# A two-helix minibinder against a DUF2383 domain-containing protein

Target, a DUF2383 domain-containing protein from Mycoplasmatota, possibly a single domain of it: MAENKNALDELNKGCTIGIEAINSLMNKVNNHELKNTLEKLLKIYDKIEDKIHVQYNKYSGEEPHEIGSFEKVMTNYMSNMKTMMDHTDSKIVEVILQGINMGIIEGRKIINNKKIDKAVEKLLKEFIDDQEKIIEDLKKYL

Starting binder, 66 residues: SKEEIKEELEEELEEAKEEYEELSAEYLAAREAGDDPELEDELFDENNQVFVKILSIERKLAEVNN

Backbone model:
Amino acid sequence: MAENKNALDELNKGCTIGIEAINSLMNKVNNHELKNTLEKLLKIYDKIEDKIHVQYNKYSGEEPHEIGSFEKVMTNYMSNMKTMMDHTDSKIVEVILQGINMGIIEGRKIINNKKIDKAVEKLLKEFIDDQEKIIEDLKKYL
Amino acid sequence: SKEEIKEELEEELEEAKEEYEELSAEYLAAREAGDDPELEDELFDENNQVFVKILSIERKLAEVNN
């Protein structure tokens, strides 16, 4: 059974949670260059969400059948972030990088396990590629 | 020595990368099974800890090479 809409829903939830996470921490960031890097990550999520919307219209006949464990995982991540006591730039980056790691793992799981069209797979690979590039920019703030 | 520090960090990095791959696989297996949410949460945390450790080691190696 084709799972294109489920894959797009999972990725969309990951992007939405990523946006929410960054926005909740942005005003606590001290380093201006780090703020700029986080704004770049926000733009990556916005771009991917726009592309998800375009792809989603192609699968209007599919019904998403499951609330994936990805939502549970990202909810736990958001809870940890909102309760963190250390708001140094280094700790903020550590928490954001953990979210990026989970997005990459979940993206790879979808590619490997779901029956999806090449266009949807390409979008997931673009997402993973963008995340891996931003890790290189962020890790210097750890 | 600088060479000894670099060799230790490179060994730690390789071990951490192997651990990351193992924890990623175990995490995904727990997600697929879906029957042990406590184990899934533990593997989530352990995988993330190793991920950050890898990045920290990579940063230290960049400093040693400069």

## The site

The site was almost entirely helical. The target's Leu97, Met102, Ile105 and Ile135 offered hydrophobic surface, with polar Gln98 and Asn101 among them. Ser69, Val73, Glu106 and Lys109 lay toward one end, and Glu94, Glu136, Lys139 and Leu142 toward the other. The starting binder met this surface with Tyr20, Tyr27, Leu28 and Arg31 from helix 1, and with a stripe of helix 2 running from Asp41 to Arg59.

All structures and binding effects here were computed, not measured, and may be mistaken. In each round, a script made one substitution in the incumbent, the best binder so far, and the variant was compared with it.

## Helix faces opposite Glu94, Gln98, Met102 and Leu97

Round 1 made Val52Glu in helix 2, and computed binding went down sharply. Valine had rested against the target's Glu94. Glutamate still touched it and added a hydrogen bond to the target's Gln98, but brought two negative charges together. Farther along, the binder's Leu55 and Arg59 lost contacts. Repulsion and the longer side chain may both have unsettled this end of the helix.

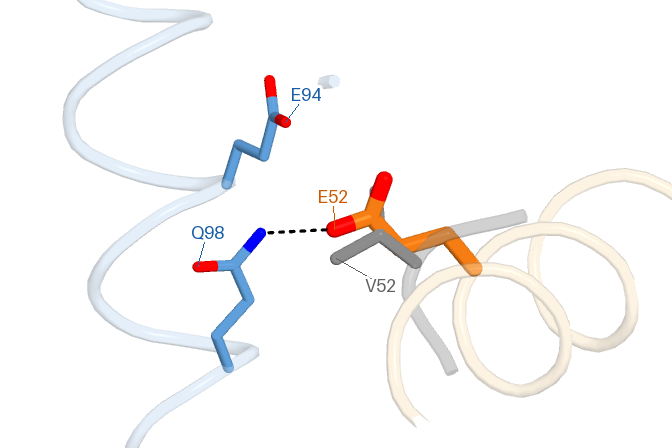
Val52Glu near the target's Glu94 and Gln98, with the old side chain in gray, the new one in orange and target residues in blue. These views use one predicted model apiece and draw its polar contacts as dashes; the description keeps to bonds found in a majority of the models.

In round 2, Asn48Gln in helix 2 sent computed binding down. Asparagine had packed against the target's Gln98 and hydrogen-bonded to its Asn101. Glutamine did both and also bonded to the Gln98 backbone, so the contacts did not explain the decline. A longer, more flexible amide may have cost more to hold in place.

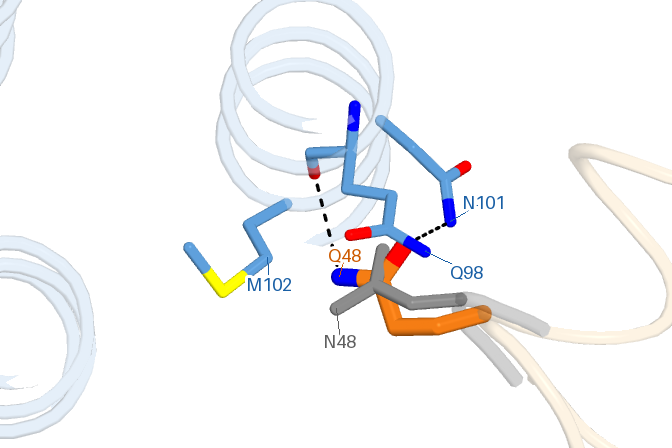
Asn48Gln with the target's Gln98, Asn101 and Met102.

Round 3 tried Tyr27Asn in helix 1, and computed binding went far down. The tyrosine ring had covered the target's Met102 and Ile105, whereas asparagine made no lasting contact. The binder's Leu28 also left Ile105, and its Arg59 lost a hydrogen bond. A short polar side chain was probably a poor cover for this hydrophobic patch.

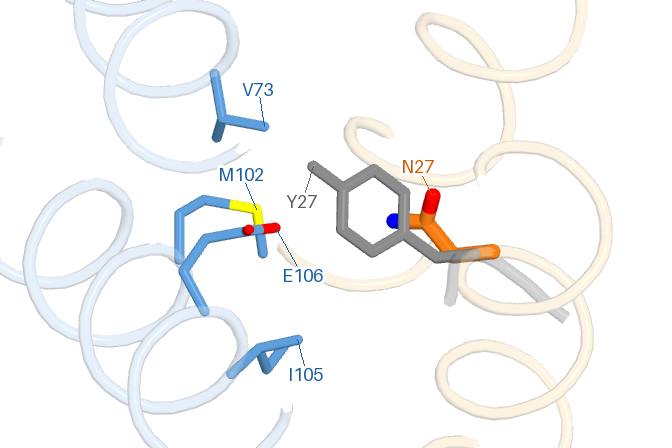
Tyr27Asn with the target's Val73, Met102, Ile105 and Glu106.

With Leu55Val in round 4, computed binding went up, and the variant became the incumbent. From helix 2, valine packed against the same target residues as leucine had: Leu97, Ile135, Lys139 and Leu142. The binder's Arg59 lost its hydrogen bond to the Leu142 backbone. No new contact accounted for the gain, though the more compact side chain may have fitted this hydrophobic spot more comfortably.

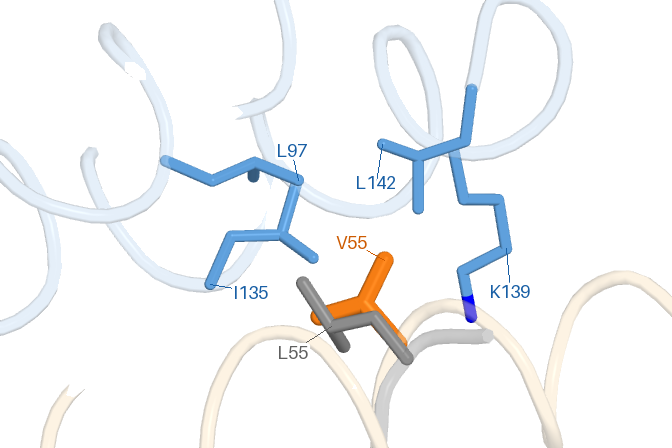
Leu55Val among the target's Leu97, Ile135, Lys139 and Leu142.

## The Glu106 edge and the surface from Asn101 to Glu94

Round 5 introduced Arg31His in helix 1 of the Val55 incumbent. Computed binding went down. Arginine had hydrogen-bonded to the target's Ser69 and formed a salt bridge with its Glu106, while lying against the like-charged Lys109. Histidine kept a bond to Ser69 and touched Val73, and the binder's Phe44 picked up the target's Tyr77. Histidine engaged neither Glu106 nor Lys109, however, and losing Glu106 plausibly outweighed any relief from repulsion.

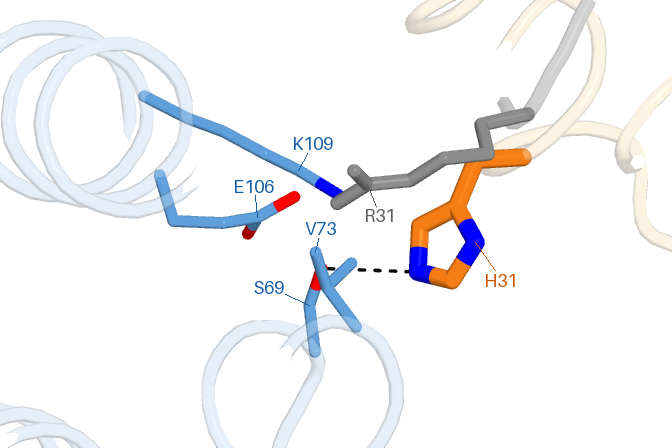
Arg31His with the target's Ser69, Val73, Glu106 and Lys109.

Tyr20Glu, in round 6, took computed binding down steeply. This helix 1 tyrosine had both packed against the target's Asn101 and hydrogen-bonded to it. Glutamate only grazed Asn101 and Ile105, and a new contact between the binder's Asn48 and the target's Met102 did not compensate. The ring probably served to supply broad packing and position the hydroxyl at once.

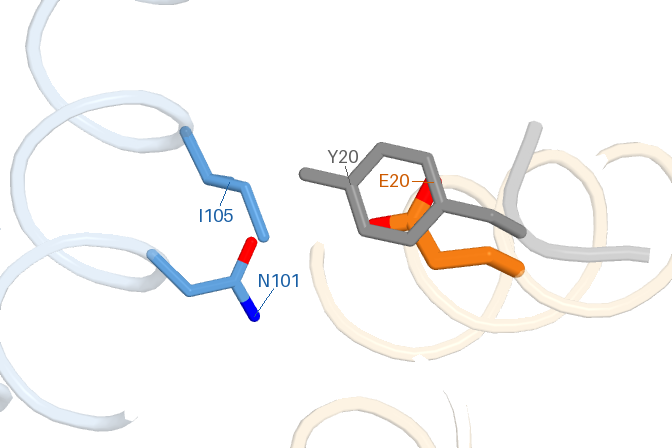
Tyr20Glu beside the target's Asn101 and Ile105.

Round 7 placed Phe51Val in helix 2, and computed binding went down by a wide margin. Phenylalanine had spanned the target's Leu97, Asn101 and Ile135. The variant could not be placed on the target with confidence, so its contacts were unknown. Removing so large a hydrophobic side chain may have taken away an anchor.

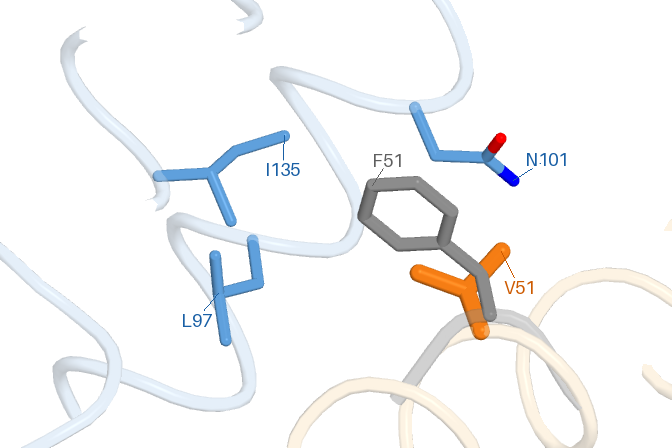
Phe51Val, with the variant laid onto the earlier design's pose, beside the target's Leu97, Asn101 and Ile135.

In round 8, computed binding went down with Val52Met. Methionine kept valine's contact with the target's Glu94 and extended to its Leu97, Gln98 and Leu142. The binder's Tyr20 and Arg31 gained contacts too, but its Val55 lost the target's Leu97, Ile135 and Leu142. Methionine seemed to gain its packing at a neighbor's expense. Since glutamate had also disturbed position 55, length was a likely liability at position 52 even without a charge.

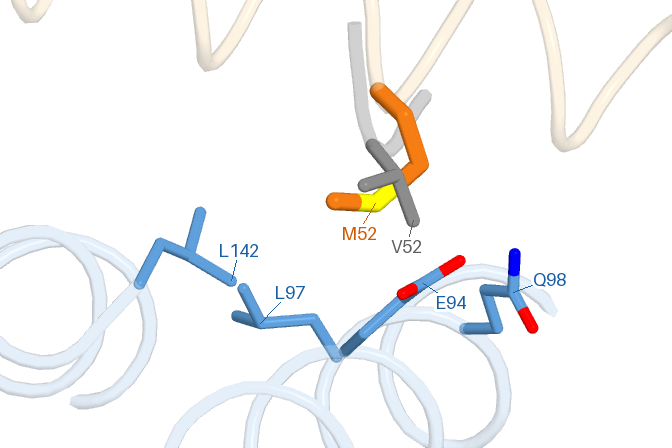
Val52Met with the target's Glu94, Leu97, Gln98 and Leu142.

Round 9 made Arg31Gln, and computed binding went up, giving a new incumbent that carried both Gln31 and Val55. Glutamine gave up arginine's salt bridge and its bond to the target's Ser69, and instead hydrogen-bonded to the target's Glu106 and Lys109. The binder's Phe44 gained the target's Tyr77, and its Asn48 gained Met102.

A neutral amide can donate a hydrogen bond to a carboxylate while accepting one from a lysine, which likely suited this oppositely charged pair. Histidine had also eased the repulsion and brought Phe44 onto Tyr77, so those changes alone were evidently not enough.

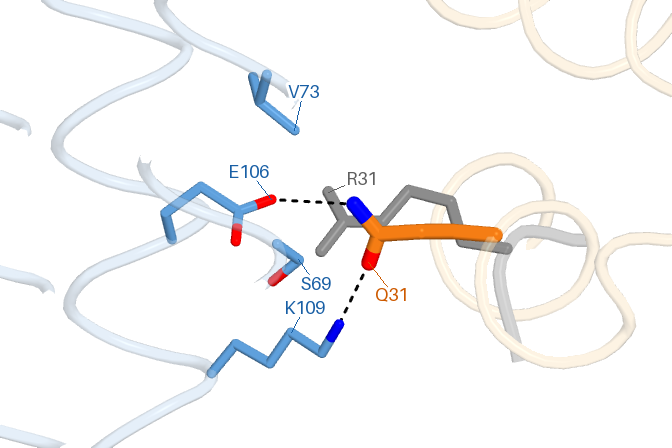
Arg31Gln with the target's Ser69, Val73, Glu106 and Lys109.

## Early helix 1 and the later turns of helix 2

Glu18Ala in round 10 left computed binding about level, and the incumbent stayed. Neither side chain at this helix 1 position made steady contact with the target, so the lost charge probably had no partner to miss.

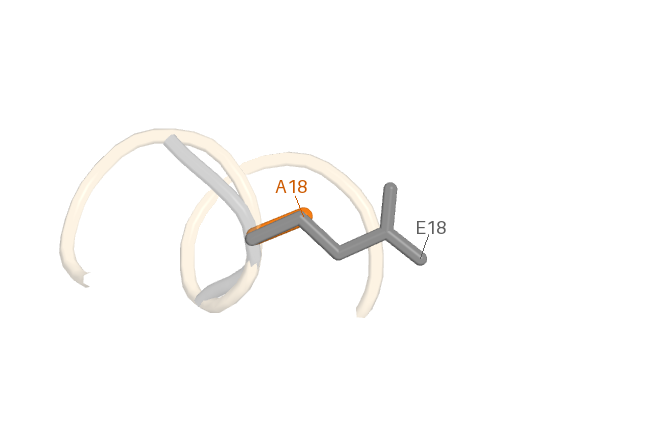
Glu18Ala, with no target residue close enough to be drawn.

Round 11 tried Lys53Arg, with no appreciable change in computed binding. The substitution preserved a positive charge on helix 2, and neither residue held a contact with the target. Position 53 followed the interface residue Val52 in sequence, but successive side chains on a helix point in quite different directions.

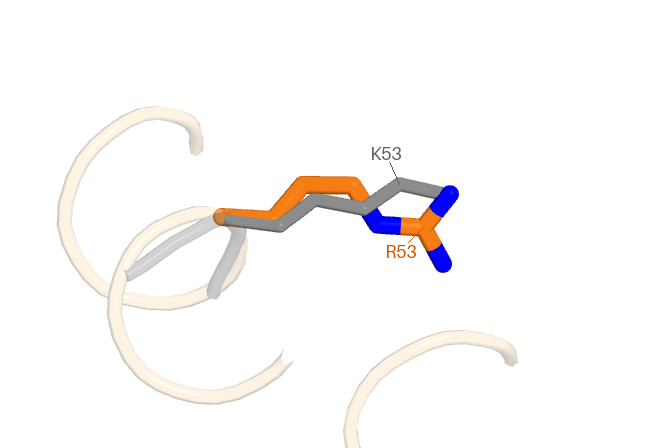
Lys53Arg, with no target residue near enough to be shown.

After Glu58Gln in round 12, computed binding held roughly steady. This helix 2 glutamate had formed a salt bridge with the target's Lys139 while sitting near the target's negatively charged Glu136. Glutamine merely brushed Lys139. The attraction and repulsion may have canceled, or both may have been weak to begin with. The incumbent kept Glu58.

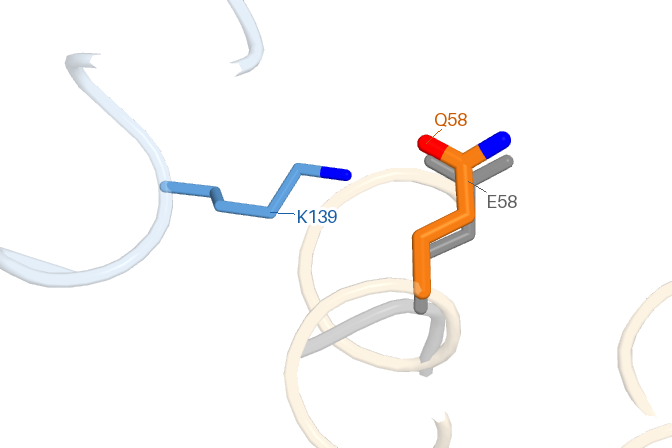
Glu58Gln beside the target's Lys139.

Round 13 applied Phe51Val to the Gln31 and Val55 incumbent, and computed binding went down heavily. This time the contacts could be read. Valine still touched the target's Asn101 but no longer reached its Leu97 or Ile135, and the binder's Val55 lost Ile135 as well. Hydrophobic character alone apparently did not suffice at position 51. The shrinking that had helped at position 55 here seemed to leave a gap.

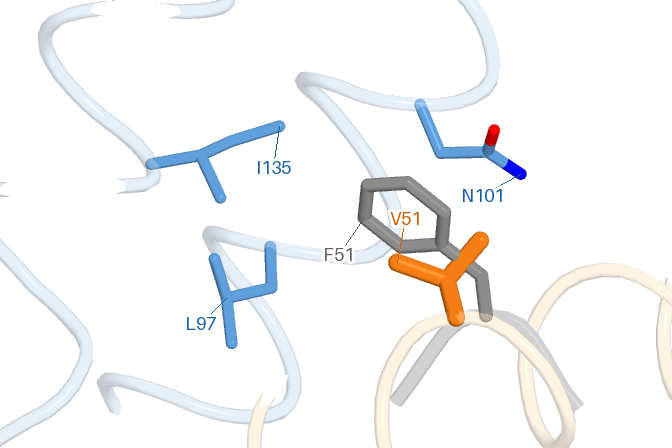
Phe51Val with the target's Leu97, Asn101 and Ile135.

Round 14 brought Arg59Ile, and computed binding stayed much the same. In the incumbent, this helix 2 arginine lay along the target's Lys139 and Lys140, and its hydrogen bond to the Leu142 backbone had returned. Isoleucine packed against Lys139 and Leu142 without that bond. Elsewhere, the binder's Glu40 gained a salt bridge to the target's Lys72, while its Val52 lost a contact with Leu142. These exchanges gave no clear net benefit, and Arg59 remained.

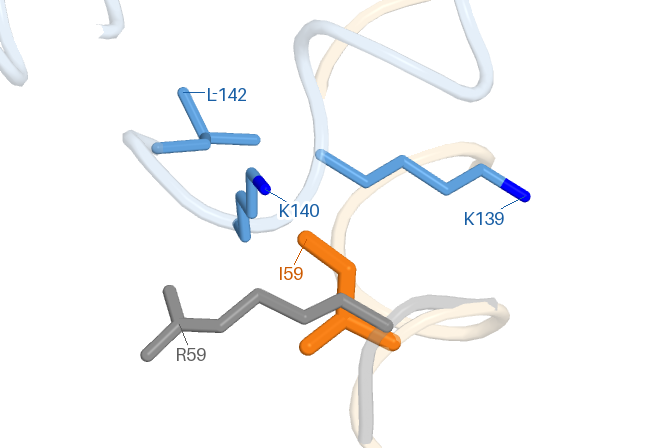
Arg59Ile with the target's Lys139, Lys140 and Leu142.

## Around Asn101, Lys140 and Met102

In round 15, Asn47Ala drove computed binding far down. The helix 2 asparagine had hydrogen-bonded to the target's Asn101, which alanine scarcely reached. No other contact changed. Together with the binder's Tyr20, Asn48 and Phe51, Asn47 had surrounded that target amide. A polar group shielded from water needs hydrogen-bond partners, which may explain why removing this one cost so much.

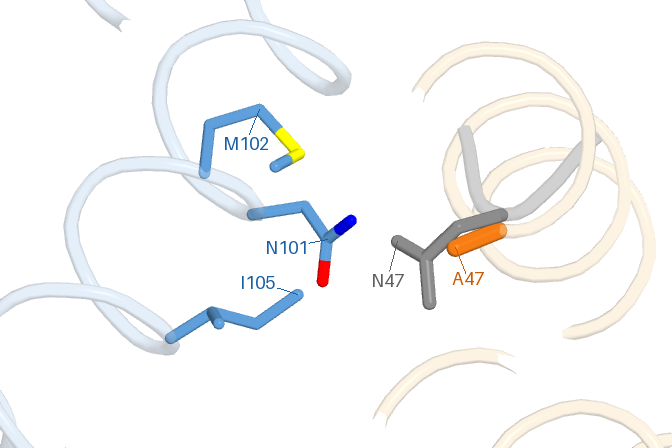
Asn47Ala with the target's Asn101, Met102 and Ile105.

Arg59Gln, in round 16, moved computed binding little either way and was not kept. Glutamine lay against the target's Lys139 and Lys140 as arginine had, but made no bond to the Leu142 backbone. The binder's Glu58 also lost its salt bridge to Lys139. Read alongside Arg59Ile and Glu58Gln, this suggested that neither polar link contributed much on balance.

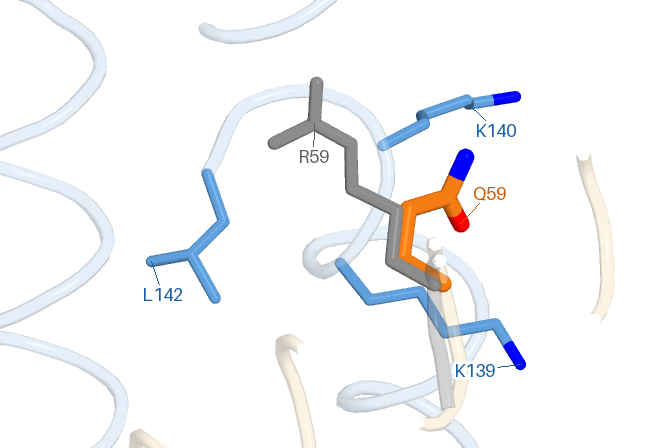
Arg59Gln with the target's Lys139, Lys140 and Leu142.

Round 17 made Tyr27Asn in the Gln31 and Val55 incumbent, and computed binding went down, though less steeply than in round 3. Tyrosine had packed against the target's Met102, and asparagine again found no stable partner. The binder's Leu28, Gln31 and Phe44 lost their respective contacts with the target's Ile105, Glu106 and Tyr77. New hydrogen bonds from the binder's Glu40 and Asp41, and packing of Gln31 against the target's Lys109, did not make up the difference. The ring probably helped seat its neighbors as well as covering Met102.

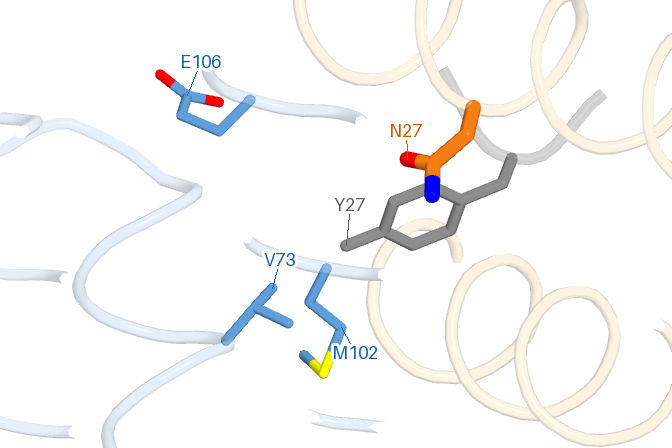
Tyr27Asn with the target's Val73, Met102 and Glu106.

## The resulting binder

The best design was the round 9 incumbent, which differed from the start by Leu55Val and Arg31Gln. Its computed binding was far above that of the starting binder, and its interface was predicted with confidence.

Final binder: SKEEIKEELEEELEEAKEEYEELSAEYLAAQEAGDDPELEDELFDENNQVFVKIVSIERKLAEVNN

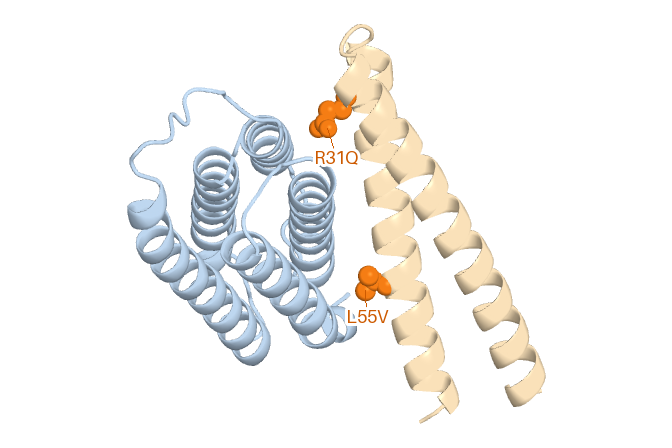
The whole final complex, with the target in pale blue, the binder in pale orange and the side chains that differ from the start as orange spheres.

## What this target wanted from a binder

At the center, the predictions favored enclosing the target's Asn101, with hydrogen bonds from the binder's Tyr20, Asn47 and Asn48 and packing from its Phe51. They favored large aromatic side chains at binder positions 51 and 27, the first reaching the target's Leu97 and Ile135 and the second covering its Met102. The binder's Leu28 and Phe44 added hydrophobic packing but were never varied.

Compact valines were favored at binder positions 52 and 55, against the target's Glu94 and the patch formed by its Leu97, Ile135 and Leu142. At binder position 31, the preferred residue was a neutral glutamine that bonded to both Glu106 and Lys109 of the target. Binder positions 18, 53, 58 and 59 tolerated the substitutions tried.

The predictions argued against replacing the binder's aromatic rings with smaller side chains, removing its amide at 47, lengthening its side chains at 48 or 52, using histidine at 31, or placing an acid beside the target's Glu94. Added contacts were an unreliable guide, since a longer side chain could touch more of the target and still lower computed binding.